The binder covers a mostly helical patch on the HTH-type transcriptional repressor YtrA from Bacillota, where nonpolar side chains lie among basic residues, beside a loop of threonines and serine.

Target sequence: MLFSISPRNPVPLYQQIVEQIRAKILAGELPPGSQLPSIRELAKELTTSMITTKRAYLELEKEGLLITRPGLGTFVAGVRPEMVASLKQARVKEHLQAAIQEARRVGMQDQELRALLEELLEWGGEPPG

The starting design is a helical minibinder of 81 residues: DLDEEEIEELFEFFEIAERLDDLDEEEMQELMRRNDEIERRLRDGRFRERIIRDRRLRRQFGEALGGLSEDEFERYLRRLQ

Here is the predicted structure of the unmutated complex.
């Protein structure tokens, strides 16, 4: 499992882990029933504490995204109906975030981006050629 | 050496951390609070150096943090800065 952990990110490390695992689950990259690394394995991979990784896993369990089976490990939980809507939103959000990031790299203003999005929405979801 | 209060706080932290798999929610939140305090103190050069110089404390921290090797523990300390 690949993580993009940054010390320059003001977000606490455990929360970066939570956000990235949640994104992978909701995007379908970690399907229901997938086994995650143990908290010890993840702590070593990320060069952080077992306490930090345990906190992250507990937060995801509290959200209903992970389930721990004693003696067997931690797994992605089954998909609830409300999570189906969240999965759809997460996939669209990923693409929108990438587009926003690229627009900013090329100097496109937010107003220009909004106008472009409105234009694309007007052709009814079919690309113009 | 660490003063008596610092030693007591460290050993309480190690004791709770050894039970990581058995902690209830209140105990886990207490452990997280202690971990946050210890990480702040590890950014203090004096506390950090005293931990590094004491082989026993280095081993106990490495074990509490996930069984980190000495190289892994040093990388962990750099991440805190």

All structures, and all gains, losses or ties in binding, are computed rather than measured. Each variant is made from, and compared with, the best design so far. Residues belong to the binder unless assigned to the target.

## Variant 1: position 20

Histidine in place of Leu20 may render the binder less potent at binding the target than the starting design, as modelled. Leu20, in helix 1, rests against target Ile39, Met50 and Lys54. The variant cannot be placed reliably, perhaps because a polar ring suits this largely nonpolar site poorly.

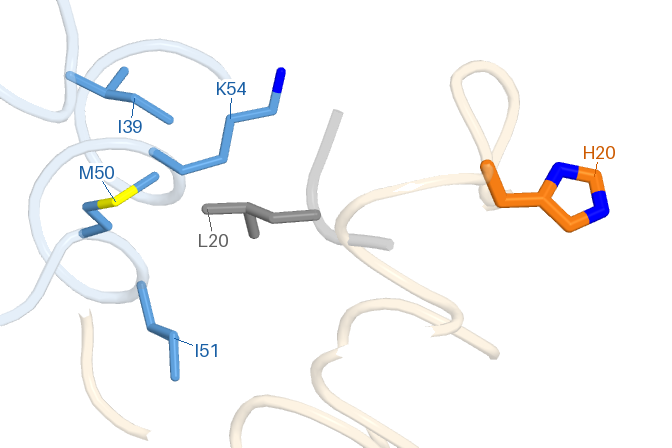
Histidine (orange) in place of Leu20 (gray), overlaid on the earlier pose, with target Ile39, Met50, Ile51 and Lys54 (blue). Throughout, dashed lines are the polar contacts of just the one model drawn; only those that persist from model to model count as bonds in the text.

## Variant 2: positions 31 and 72

With isoleucine in place of Leu31 and serine in place of Glu72, the binder is expected to bind far less avidly. Leu31, in helix 2, meets target Ile51, while Glu72, in helix 5, only grazes target Lys44 and Thr47. No dependable pose emerges, and either substitution could be responsible.

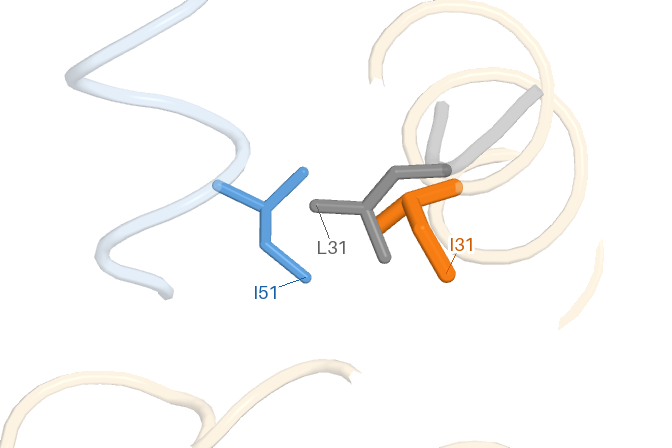
Isoleucine in place of Leu31, with target Ile51.

## Variant 3: position 65

Tyrosine in place of Leu65 gives a large predicted gain in affinity. In helix 4, leucine contacts target Ser49 and shares a backbone hydrogen bond with target Met50. Tyrosine instead lies along target Thr47, Thr48 and Ser49, its broad ring probably covering this loop better. Elsewhere, Asp21 gains a salt bridge to target Lys54 and Asn35 a hydrogen bond to target Ser49, while Glu25 and Gly66 lose bonds to target Lys62 and Arg40, respectively. Tyr65 is carried forward.

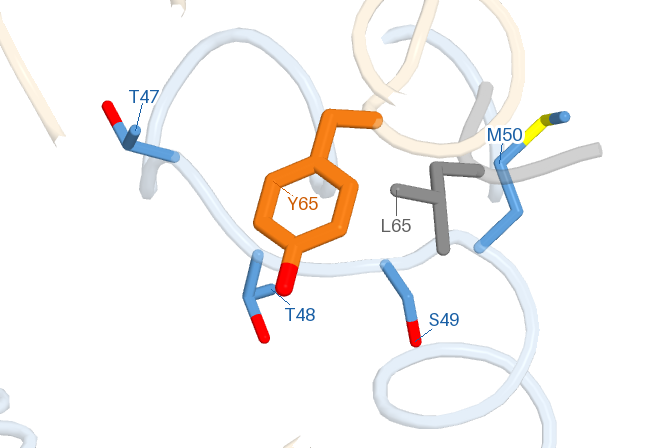
Tyrosine in place of Leu65, with target Thr47, Thr48, Ser49 and Met50.

## Variant 4: positions 32 and 65

Tyrosine in place of Met32 and glycine in place of Tyr65 are predicted to render the binder far less potent. Met32, in helix 2, leans on target Arg55. The variant has no reliable pose. Glycine removes the ring covering the target loop and may loosen helix 4, although Tyr32 could also contribute.

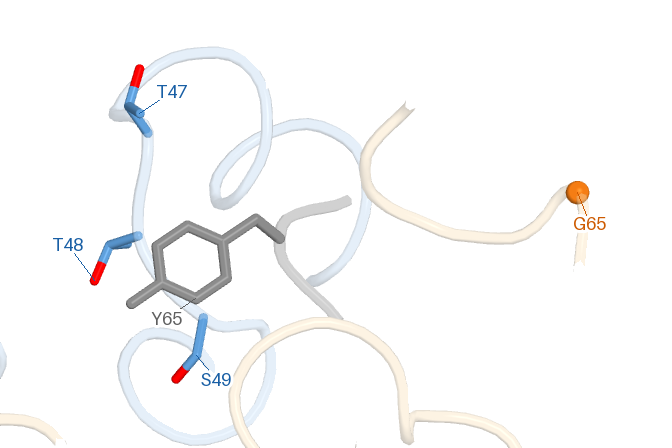
Glycine in place of Tyr65, overlaid on the earlier pose, with target Thr47, Thr48 and Ser49.

## Variant 5: position 80

With glutamine in place of Leu80, the modelled binder may well bind much as before. Packing between this helix 5 residue and target Pro7 dwindles to a light touch on target Pro7 and Arg8, suggesting that the contact contributes little. Leu80 stays.

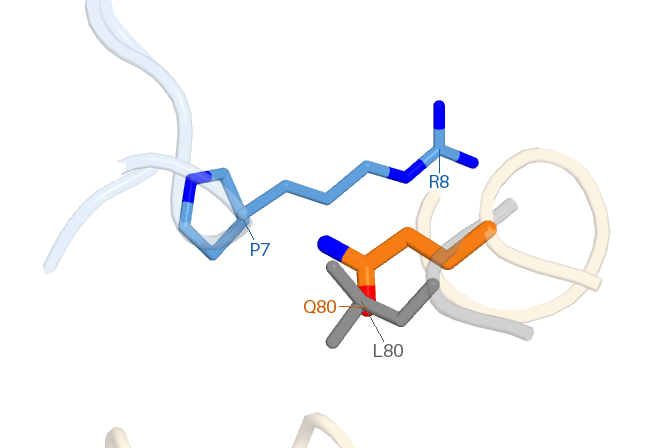
Glutamine in place of Leu80, with target Pro7 and Arg8.

## Variant 6: positions 13 and 76

Methionine in place of Phe13 and histidine in place of Tyr76 bring essentially no change in computed affinity. In helix 1, position 13 loses target Ile51, but Ala17 now meets it, possibly compensating. In helix 5, either ring at position 76 contacts target Thr47. The pair is not adopted.

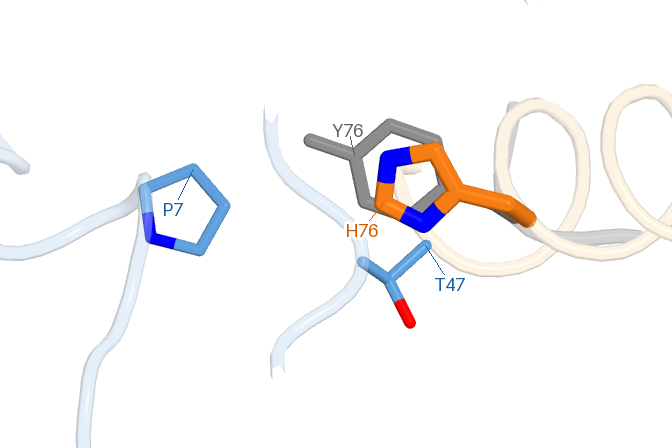
Histidine in place of Tyr76, with target Pro7 and Thr47.

## Variant 7: positions 35 and 39

Tyrosine in place of Asn35 and glutamine in place of Glu39 are expected to make binding far weaker. Both original helix 2 residues hydrogen-bond to target Thr52, and neither replacement does, although Tyr35 still reaches target Ser49 and Ile51. Arg43 also loses its bond to the backbone of target Pro7. These broken polar links plausibly explain the decline.

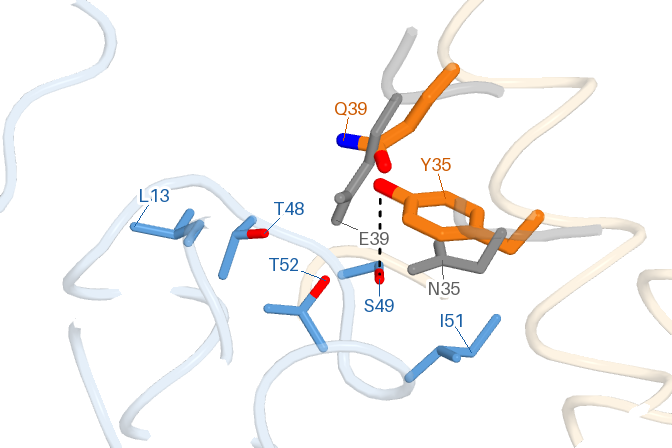
Tyrosine and glutamine in place of Asn35 and Glu39, with target Leu13, Ser49, Ile51 and Thr52.

## Variant 8: position 17

With asparagine in place of Ala17, the binder is predicted to bind far less avidly. Ala17, in helix 1, just brushes target Ile51. The variant's placement is uncertain, and a larger, polar group may not fit beside this nonpolar residue.

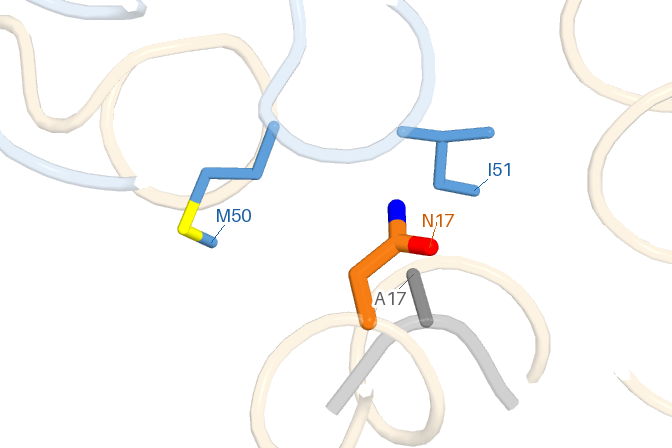
Asparagine in place of Ala17, with target Met50 and Ile51.

## Variant 9: positions 20 and 76

Methionine in place of Leu20 and histidine in place of Tyr76 yield a computed gain in affinity. Met20 retains target Met50, Ile51 and Lys54, His76 retains target Thr47, and Met28 loses target Leu58, so the contacts do not explain the gain. Flexible methionine might fit more comfortably, but its effect is not isolated. Both substitutions are carried forward.

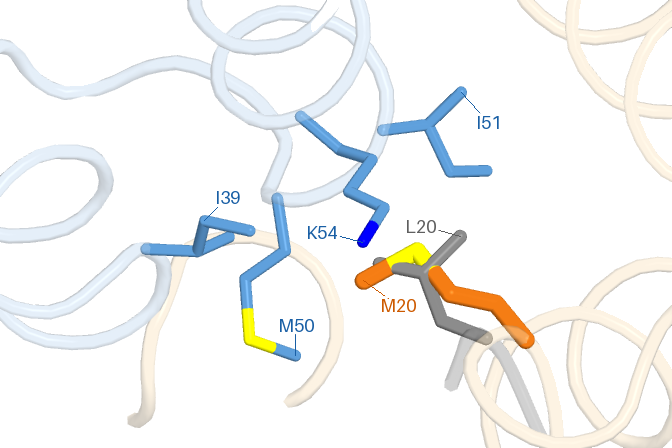
Methionine in place of Leu20, with target Ile39, Met50, Ile51 and Lys54.

## Variant 10: position 66

Aspartate in place of Gly66 renders the modelled binder far less potent. This loop glycine skims target Arg40, Ala43, Lys44 and Met50. Aspartate forms a salt bridge with target Arg40, but Met20, Met28 and Leu31 lose target Met50, Lys54 and Ile51, respectively. Although Met32 picks up target Ile51, the charge pair seemingly comes at too great a cost in packing.

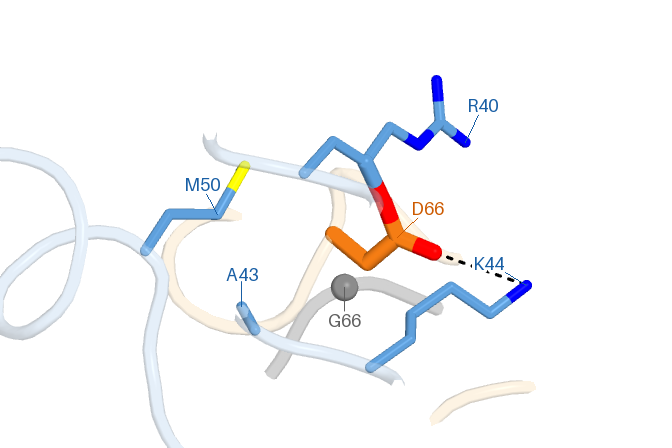
Aspartate in place of Gly66, with target Arg40, Ala43, Lys44 and Met50.

## Variant 11: position 13

With tyrosine in place of Phe13, the binder is expected to bind about as avidly as before. Phenylalanine sits against target Ile51, whereas tyrosine only grazes target Ser49 and Ile51. As in variant 6, close packing here appears dispensable. Phe13 stays.

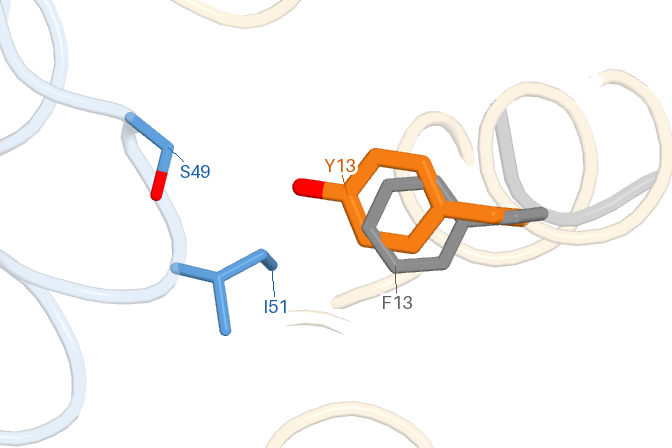
Tyrosine in place of Phe13, with target Ser49 and Ile51.

## Variant 12: positions 67 and 81

Tyrosine in place of Gly67 and aspartate in place of Gln81 produce a predicted loss in affinity. Loop residue 67 goes from brushing target Arg40 and Lys44 to pressing against target Arg40 and Met50, while Glu63 loses its salt bridge to that arginine. Terminal residue 81 loses faint contact with target Arg8. The ring may crowd the loop, but the two effects cannot be separated.

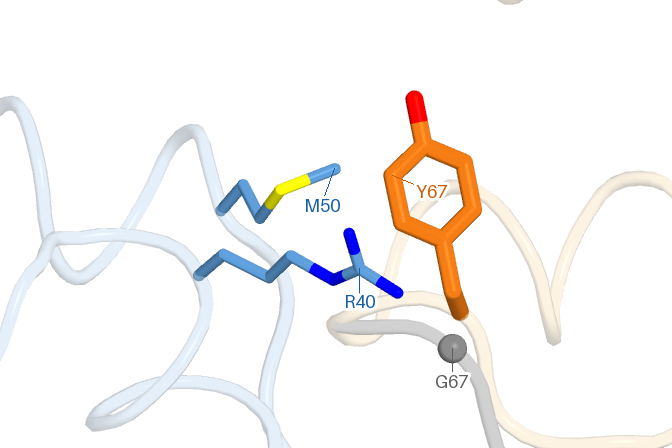
Tyrosine in place of Gly67, with target Arg40 and Met50.

## Variant 13: position 66

Isoleucine in place of Gly66 is computed to leave the binder far less potent. Isoleucine reaches target Thr47 and Thr48, Tyr65 loses target Thr47, and the backbone bond with target Met50 shifts from Ala64 to Tyr65. The Glu63 salt bridge also breaks. Together with variant 10, this suggests that the loop needs glycine's small size or backbone freedom.

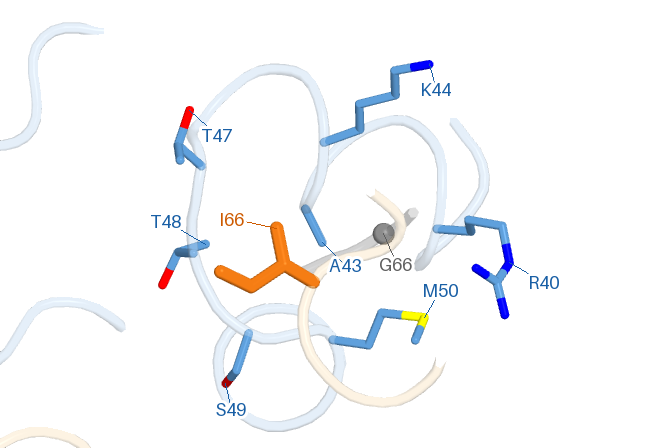
Isoleucine in place of Gly66, with target Arg40, Thr47, Thr48 and Met50.

## Variant 14: positions 35 and 36

With aspartate in place of Asn35 and alanine in place of Asp36, the modelled binder may well bind far less avidly. Asp35 preserves hydrogen bonds to target Ser49 and Thr52, but Ala36 cannot keep the salt bridge to target Arg55. Met20 also loses target Met50, and Glu63 its bridge to target Arg40. Lost charge pairs or a partly buried carboxylate could account for the result.

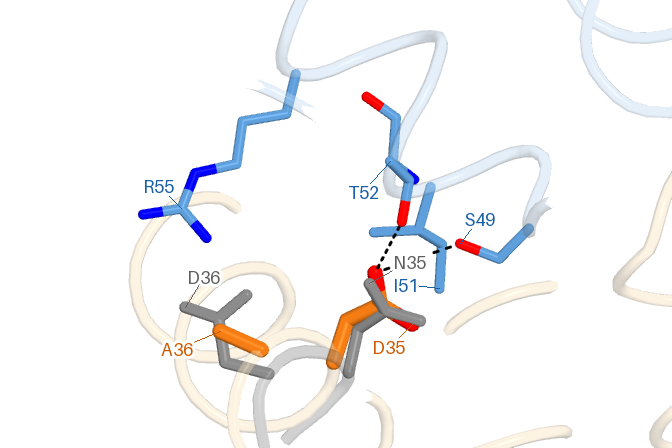
Aspartate and alanine in place of Asn35 and Asp36, with target Ser49, Ile51, Thr52 and Arg55.

## Variant 15: positions 35 and 76

Isoleucine in place of Asn35 and tyrosine in place of His76 cause a large computed loss in affinity. Ile35 lies against target Ser49 and Ile51, but its side chain cannot hydrogen-bond to target Ser49 or Thr52. Tyr76 keeps target Thr47, as in earlier designs, so the missing bonds seem the likelier cause.

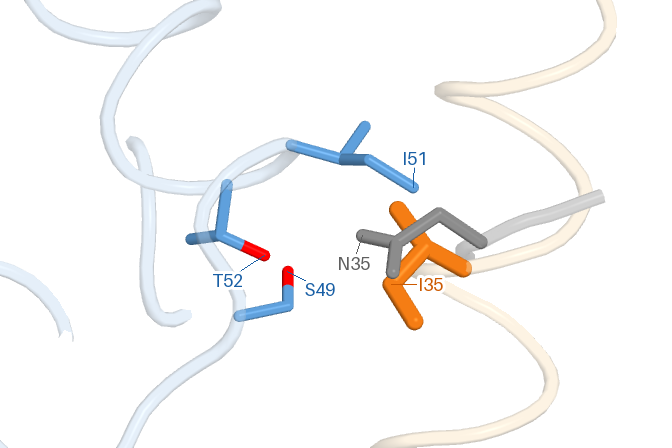
Isoleucine in place of Asn35, with target Ser49, Ile51 and Thr52.

## Variant 16: position 63

Glutamine in place of Glu63 is predicted to leave the binder about equally potent. The salt bridge from helix 4 to target Arg40 gives way to glancing contact with target Arg40 and Met50. That bridge may add little because water competes for both charges. Glu63 stays.

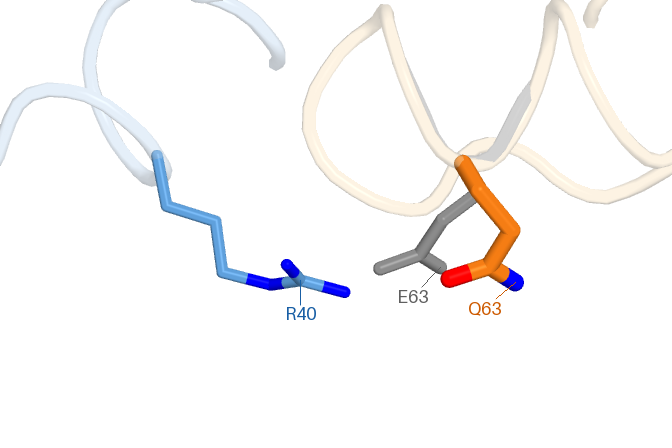
Glutamine in place of Glu63, with target Arg40.

## Variant 17: positions 35 and 64

With leucine in place of Asn35 and tyrosine in place of Ala64, the binder is expected to bind far less avidly. Tyr64, in helix 4, keeps the backbone bond to target Met50 and adds packing there. Leu35 touches target Ser49 and Ile51 without asparagine's hydrogen bonds, while Asp36 and Glu39 lose their links to target Arg55 and Thr52. New contacts apparently cannot replace this polar network, though neither substitution is tested alone.

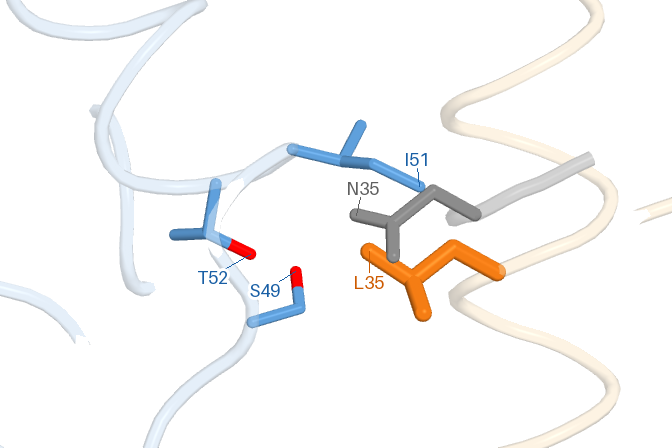
Leucine in place of Asn35, with target Ser49, Ile51 and Thr52.

## Variant 18: positions 63 and 76

Methionine in place of Glu63 and threonine in place of His76 give a modelled loss in affinity. Met63 forfeits the bridge to target Arg40, while Thr76 still meets target Thr47. Since variant 16 tolerates losing that bridge, the contacts offer no clear explanation.

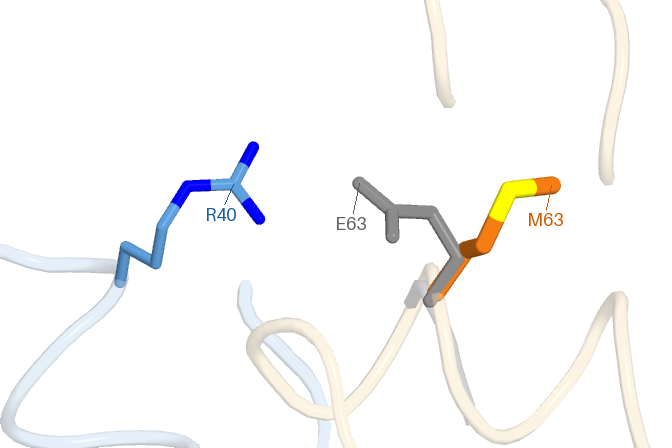
Methionine in place of Glu63, with target Arg40.

## Variant 19: positions 28 and 64

Tryptophan in place of Met28 and leucine in place of Ala64 are predicted to render the binder more potent. In helix 2, Met28 contacts target Lys54, whereas tryptophan spans target Ile51, Lys54, Arg55 and Leu58. Leu64 keeps the backbone bond to target Met50 and adds packing against target Ser49 and Ile51. Met20 gains a backbone hydrogen bond to target Lys54, and Glu39 reaches target Leu13. Both larger side chains plausibly bury more nonpolar surface, and they are kept together.

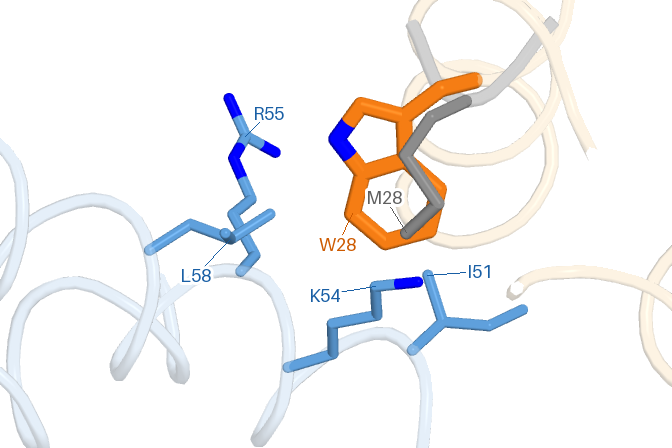
Tryptophan in place of Met28, with target Ile51, Lys54, Arg55 and Leu58.

## The resulting design

Variant 19 is the best overall, with predicted binding far stronger than at the start. It carries Met20, Trp28, Leu64, Tyr65 and His76.

Final sequence: DLDEEEIEELFEFFEIAERMDDLDEEEWQELMRRNDEIERRLRDGRFRERIIRDRRLRRQFGELYGGLSEDEFERHLRRLQ

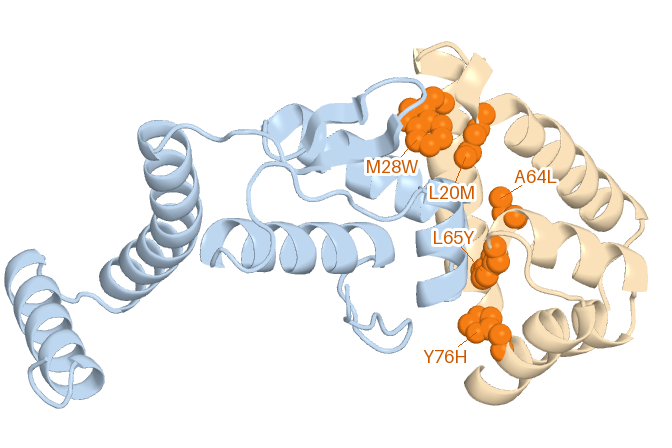
The final complex, with the target pale blue, the binder pale orange and side chains that differ from the start as orange spheres.

The predictions favor nonpolar side chains around target Met50, Ile51 and Lys54, supplied by Met20, Trp28, Leu31 and Leu64, and a tyrosine at position 65 across target Thr47 to Ser49. Only Tyr65 shows a benefit in isolation. They also favor a polar set on helix 2, with Asn35 bonding to target Ser49 and Thr52, Glu39 to target Thr52, and Asp36 to target Arg55. Every variant replacing Asn35 fares far worse, though each carries a second substitution.

The same predictions argue against histidine at position 20, asparagine at position 17 and replacing Gly66, and less clearly against bulk at position 67. Positions 13, 63 and 80 each tolerate some change. An added contact appears worthwhile only when the central packing and the hydrogen bonds beside it survive.